# Fitting a minibinder to the helical face of Prp

The surface covered by this binder was a largely helical face of the ribosomal processing cysteine protease Prp from Paenibacillaceae, with a few loop residues at its edge. The binder was a helical miniprotein of 78 residues.

Target sequence: MESSHEIEIQRSIIDYESEEYNPFVITFYYNNKDILYGFVARGETGFTQYGLDIVAAGVSSLVINTIHSIQHLTNDQVESEVKRNFTKCILPKLQDNNGSRESIVLLKSLKIGIHSIQNTYGQKYITIEEIKEERKTLVQRLFVR

Starting binder: SQRKRIRKLLRRVSEILSRLVRENDPDPEKIARAAVTAAKGLVGFLQYLRLNGIKLTDENIEDFARSRERILEPILSN

All structures and binding changes described here were computed predictions, not experimental observations. Each mutant was made from the best design so far, called the incumbent, and compared with it.

## Binder helix 2 and its neighbour, helix 1

The first mutant carried Ala32→Arg in helix 2. The starting design could not be placed reliably on the target, so Ala32 had no assignable partners. With arginine there, predicted affinity fell. The mutant's placement was also uncertain, leaving no structural explanation.

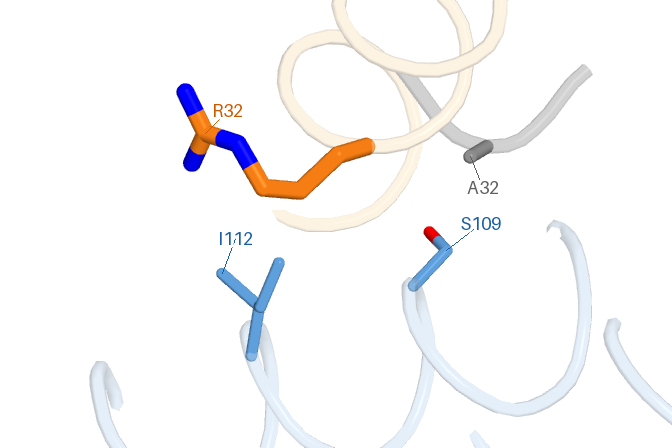
Ala32→Arg near target Ser109 and Ile112, with the old side chain gray, the new one orange and target residues blue. Dashes in these pictures mark polar contacts in a single prediction; the text counts only contacts that most of the models share.

Pro28→Tyr, Lys40→Gly and Gly44→Ala changed three helix 2 residues, likewise without known contacts. With these in place, the binder underperformed the incumbent in the prediction. No dependable binding geometry emerged. Glycine tends to destabilize helices, a possible cost at position 40.

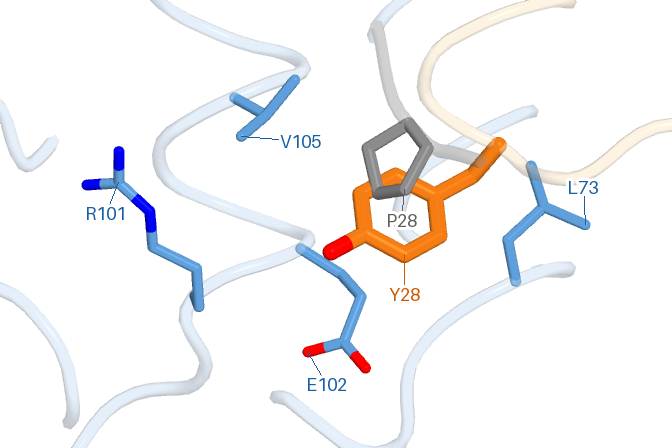
Pro28→Tyr with target Leu73, Arg101, Glu102 and Val105.

Ser14→Ile in helix 1 came with Ile31→Ser and Lys40→Leu in helix 2, all at positions with undefined partners. The prediction marked this as a worse binder. Its position on the target stayed unresolved, and no single substitution could be blamed.

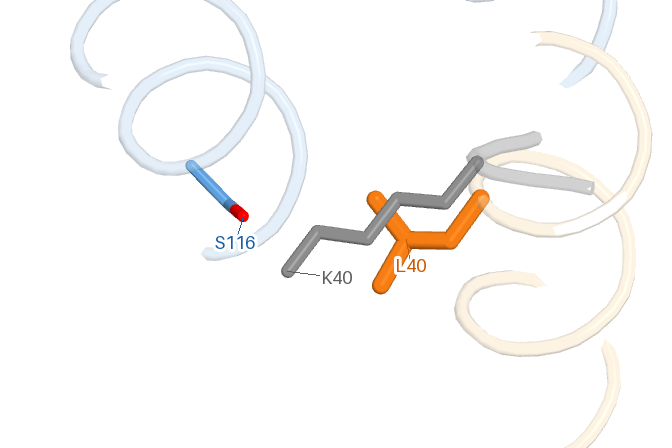
Lys40→Leu beside target Ser116.

Pro28→Met, Ala39→Arg and Leu46→Met spanned helix 2 of the same unplaced starting design. When the binder carried them, its computed affinity dropped. Arginine needs much more room than alanine, but the modelled complex was too uncertain to establish crowding.

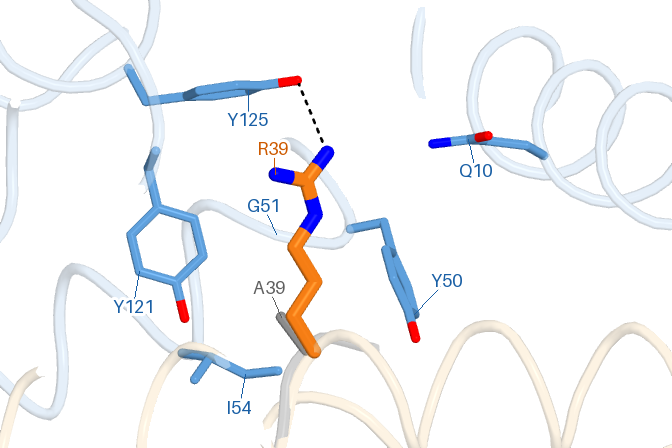
Ala39→Arg, with the old binder laid onto the new pose, near target Tyr50, Ile54, Tyr121 and Tyr125.

Lys40→Gln, Val43→Met and Leu46→Arg altered the later turns of helix 2, where the original contacts were unknown. This combination was predicted to do worse than the incumbent. Again there was no trustworthy interface to interpret.

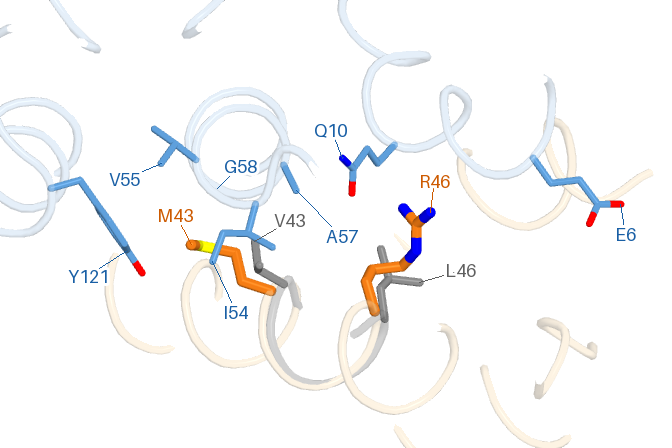
Val43→Met and Leu46→Arg, with the old binder overlaid on the new pose, near target Ile54, Val55, Gly58 and Tyr121.

Arg7→Asp in helix 1 accompanied Pro28→Tyr and Ala32→His in helix 2, none of which replaced a residue with established contacts. The computed verdict was a weaker binder. It too lacked a settled placement, and the starting design remained the incumbent.

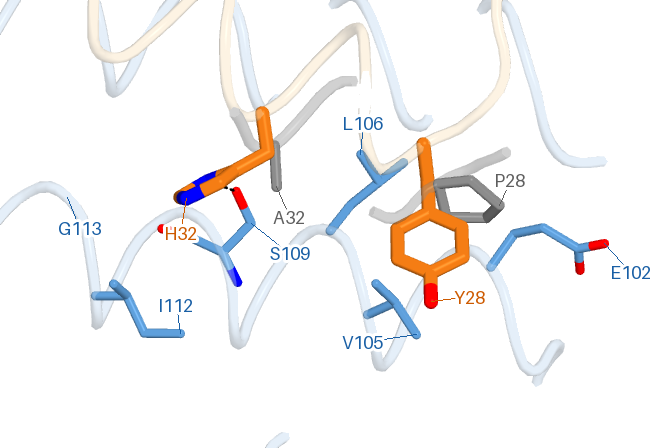
Pro28→Tyr and Ala32→His near target Glu102, Val105, Leu106 and Ser109.

Gln2→Glu and Lys4→Glu in helix 1 were combined with Val43→Met in helix 2, again with no partners known for the old residues. With these substitutions, predicted affinity rose greatly, and all three were carried forward. The binder now had a defined placement, with Met43 against target Ile54, Gly58, Ile117 and Tyr121. A long, flexible, nonpolar side chain plausibly suited this patch, where glycine left room among larger residues.

Neither glutamate touched the target consistently, although acidic residues near a helix's N-terminus can stabilize it. Met43 could not take sole credit, particularly as it had also appeared in a losing mutant alongside Gln40 and Arg46.

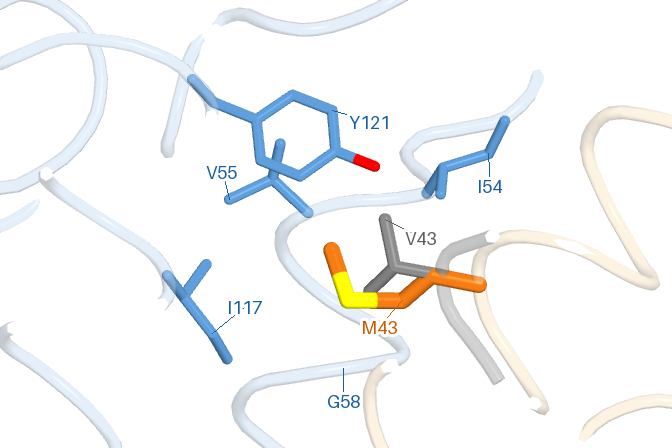
Val43→Met among target Ile54, Val55, Gly58, Ile117 and Tyr121.

## The contact face of helix 1 and the periphery

Ser14→Asn, Leu46→Ile and Leu51→His were made together. In the incumbent, Ser14 hydrogen-bonded to target His68, while Leu46 and Leu51 rested against target Leu52 and Tyr50, respectively. The mutant fell far short of the incumbent in the prediction. Asn14 lay against target Ile64 without the His68 bond, Ile46 met target Ile54, and His51 hydrogen-bonded to Tyr50. The lost serine bond or the altered nonpolar packing may have mattered, but their effects could not be separated.

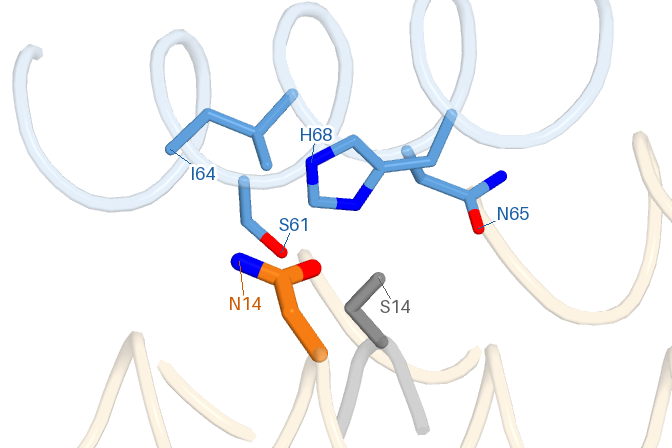
Ser14→Asn with target Ser61, Ile64, Asn65 and His68.

Leu10→Met changed a single helix 1 residue that lay against target Ser61 and Ile64. By prediction, this was a worse binder. Met10 kept those partners and added target Ala57 and Ser60, but binder Met43 lost its contact with target Ile54. The longer side chain may have disturbed the seating of helix 2, so that extra local contact came at a cost elsewhere.

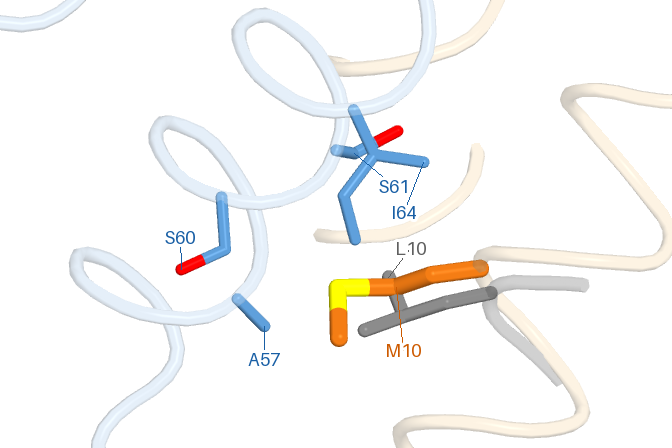
Leu10→Met beside target Ala57, Ser60, Ser61 and Ile64.

The next mutant combined Arg3→Tyr, Val13→Phe and Leu51→Tyr. Arg3 sat near the like charge of target Arg84, Val13 grazed target Ser61 and Asn65, and Leu51 leaned on target Tyr50. Predicted affinity held about steady, and the incumbent stayed.

Tyr3 met target Glu6, Phe13 brushed Asn65, and Tyr51 retained Tyr50. The binder shifted, bringing its Ser18 against target Leu73 and its Val21 against target Glu102 and Leu106. Meanwhile, binder Leu17, Lys40 and Leu42 lost their respective contacts with target Asn65, Ser116 and Ala57. Gains and losses apparently cancelled.

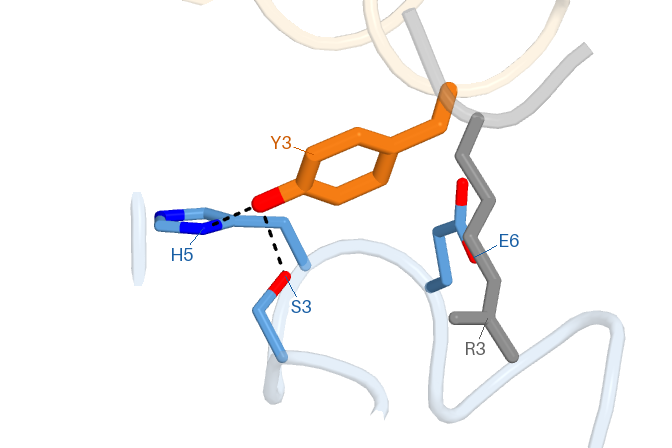
Arg3→Tyr, with the old binder laid onto the new pose, near target Ser3, His5 and Glu6.

Ser14→Ala, Leu17→Val and Ser18→Ala shortened side chains along helix 1. Ser14 had bonded to target His68, Leu17 had covered target Asn65, and Ser18 had only skimmed target His68 and His72. With these in place, the binder roughly matched the incumbent in the prediction and was not adopted. Ala14 and Val17 made only faint contact and Ala18 none that persisted, while binder Leu10 gained target Ser60. The Ser14 hydrogen bond therefore seemed dispensable here, suggesting that its loss alone did not explain the Asn14 mutant.

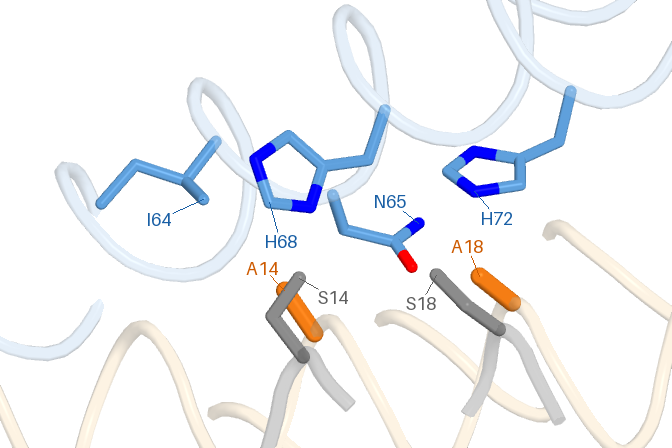
Ser14→Ala and Ser18→Ala with target Ile64, Asn65, His68 and His72.

Arg66→Lys changed a helix 3 residue that had no lasting contact with the target. The prediction indicated a poorer binder. Lys66 kept the positive charge and also stayed off the target, so the contacts did not explain the decline.

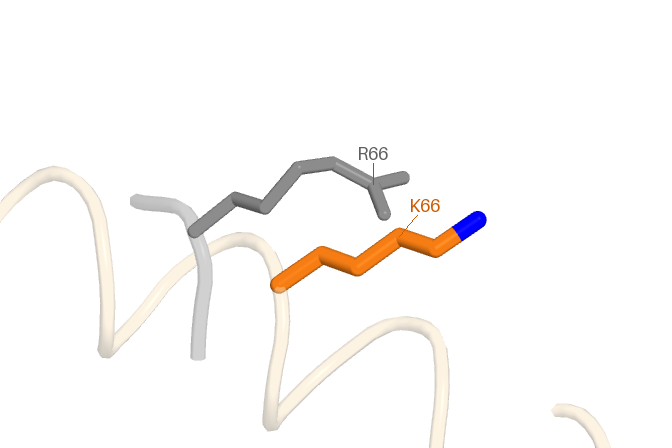
Arg66→Lys, with no target residue close enough to be drawn.

Leu17→Gln replaced the helix 1 leucine lying against target Asn65. With glutamine there, expected affinity was essentially unchanged, and leucine was retained. Gln17 hydrogen-bonded to Asn65. A polar group gives up bonds to water when it binds, which may be why trading packing for a hydrogen bond brought no net gain.

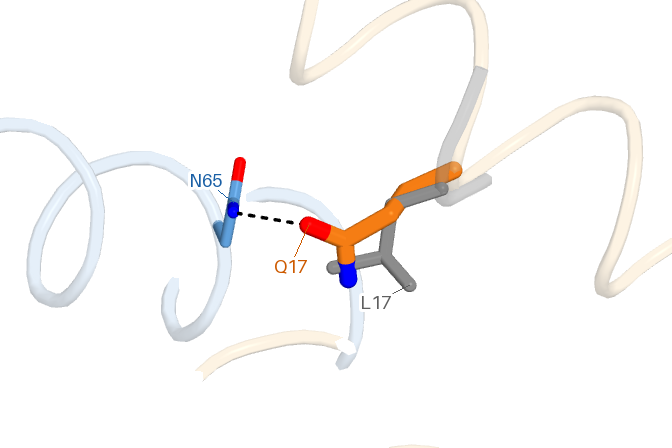
Leu17→Gln beside target Asn65.

Leu10→Val and Arg11→Leu in helix 1 came with Ile31→Val in helix 2. Leu10 had touched target Ser61 and Ile64, Arg11 had no regular partner, and Ile31 had rested on target Leu106. The mutant was predicted to outperform the incumbent by a wide margin, and all three substitutions were kept.

Val10 sat against target Ala57, Ser60 and Ser61, Leu11 lightly touched Ile64, and Val31 retained Leu106. Binder Leu51 lost target Tyr50. Methionine at position 10 had reached the same small target residues, so a compact shape may have mattered more than reach. That remained an inference, since valine was never tested alone.

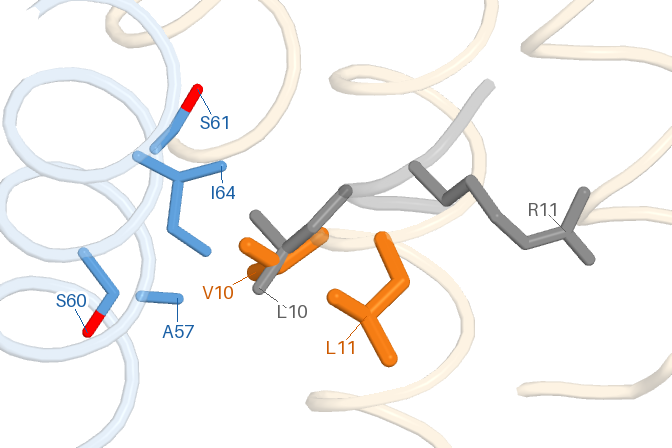
Leu10→Val and Arg11→Leu with target Ala57, Ser60, Ser61 and Ile64.

## The centre of the interface and its flanks

Ala35→Asn changed a residue in the middle of helix 2 that lay against target Asn65. The prediction marked this as a better binder, and it became the incumbent. Asn35 preserved that contact and added a hydrogen bond to target Ser69, although binder Pro28 lost target Leu106. Here the gain belonged to one substitution. The small amide probably suited this polar stretch because, unlike Gln17, it added a bond while keeping its packing.

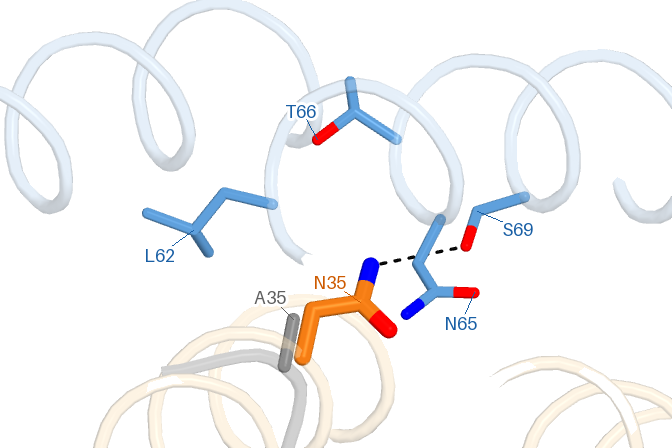
Ala35→Asn among target Leu62, Asn65, Thr66 and Ser69.

Arg22→Gln, Lys40→Arg and Met43→His followed. Arg22 in helix 1 had both lain against and hydrogen-bonded to target His72, Lys40 had bonded to target Ser116, and Met43 had occupied its nonpolar patch. When the binder carried all three, predicted affinity fell sharply.

Gln22 still touched His72 but lost the bond, and Arg40 found no stable partner. His43 kept target Ile54 and Tyr121, hydrogen-bonding to the latter, but no longer reached Gly58 or Ile117. Binder Glu29 also lost target Val105. Poorer filling of the patch and the missing flanking bonds were both plausible causes.

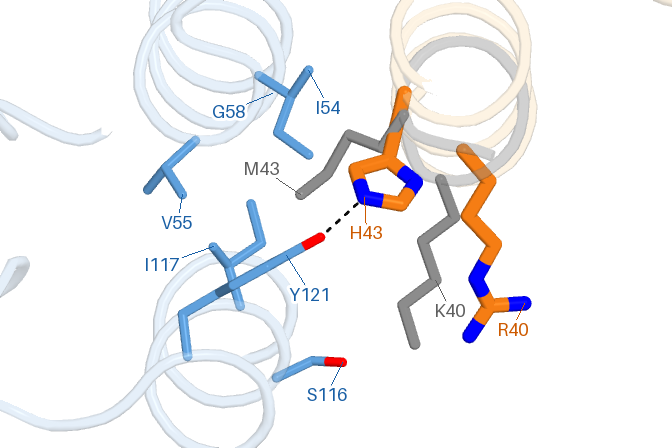
Met43→His and Lys40→Arg with target Ile54, Gly58, Ser116, Ile117 and Tyr121.

Ser14→Phe, Pro28→Phe and Ala39→Asp were introduced together. Ser14 by now bonded to target Asn65 and His68, Pro28 rested on target Glu102 and Val105, and Ala39 fitted against target Gly58 and Leu62. With these in place, the binder greatly underperformed the incumbent in the prediction.

Phe14 lay against His68 without the hydrogen bonds, while Phe28 and Asp39 kept their predecessors' partners. The binder shifted: its Glu29 lost a salt bridge to target Arg101 and contact with Val105, and its Val31 left target Leu106. Pressing a carboxylate against glycine and leucine was probably costly, though either bulky phenylalanine could have contributed.

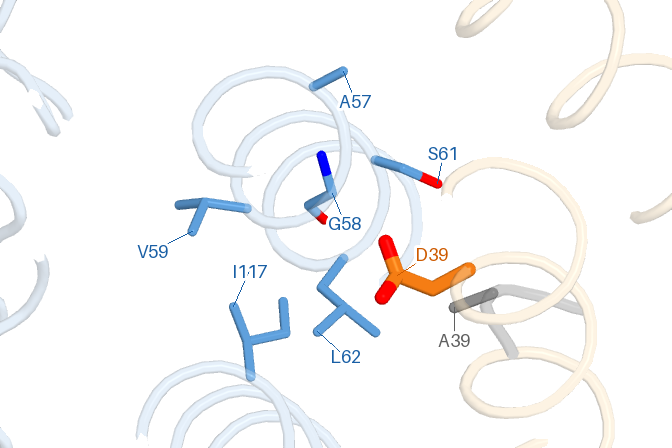
Ala39→Asp near target Gly58, Ser61, Leu62 and Ile117.

## The whole interface

The best design was the incumbent established by Ala35→Asn, which also carried Gln2→Glu, Lys4→Glu, Leu10→Val, Arg11→Leu, Ile31→Val and Val43→Met. It was predicted to bind far better than the start, with a confidently modelled interface.

Final binder: SERERIRKLVLRVSEILSRLVRENDPDPEKVARANVTAAKGLMGFLQYLRLNGIKLTDENIEDFARSRERILEPILSN

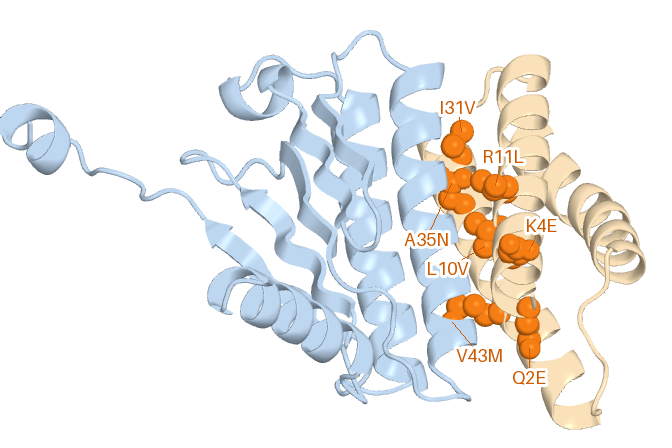
The final complex, with the target pale blue, the binder pale orange and side chains that differ from the start shown as orange spheres.

The predictions favored a binder that matched each stretch of this surface in size and polarity. On helix 2, that meant a flexible nonpolar methionine at 43 against target Ile54, Gly58, Ile117 and Tyr121, a small alanine at 39 over target Gly58 and Leu62, and valine at 31 against target Leu73 and Leu106. At 35 it meant asparagine bonding to target Ser69, the only gain traced to a single substitution. On helix 1, the favored designs had compact valine at 10 and a small residue at 14, while 17 accepted leucine or glutamine.

Around this core, the best design retained hydrogen bonds from binder Arg22, Lys40 and Gln47 to target His72, Ser116 and Tyr121, respectively, and salt bridges from binder Arg3 and Glu29 to target Glu44 and Arg101. None was tested in isolation.

The predictions disfavored methionine at 10 and, for no evident reason, lysine at 66. With less certainty, because these came in combinations, they also argued against charged residues at 39, histidine at 43, larger side chains at 14 and giving up the hydrogen bonds at 22 and 40.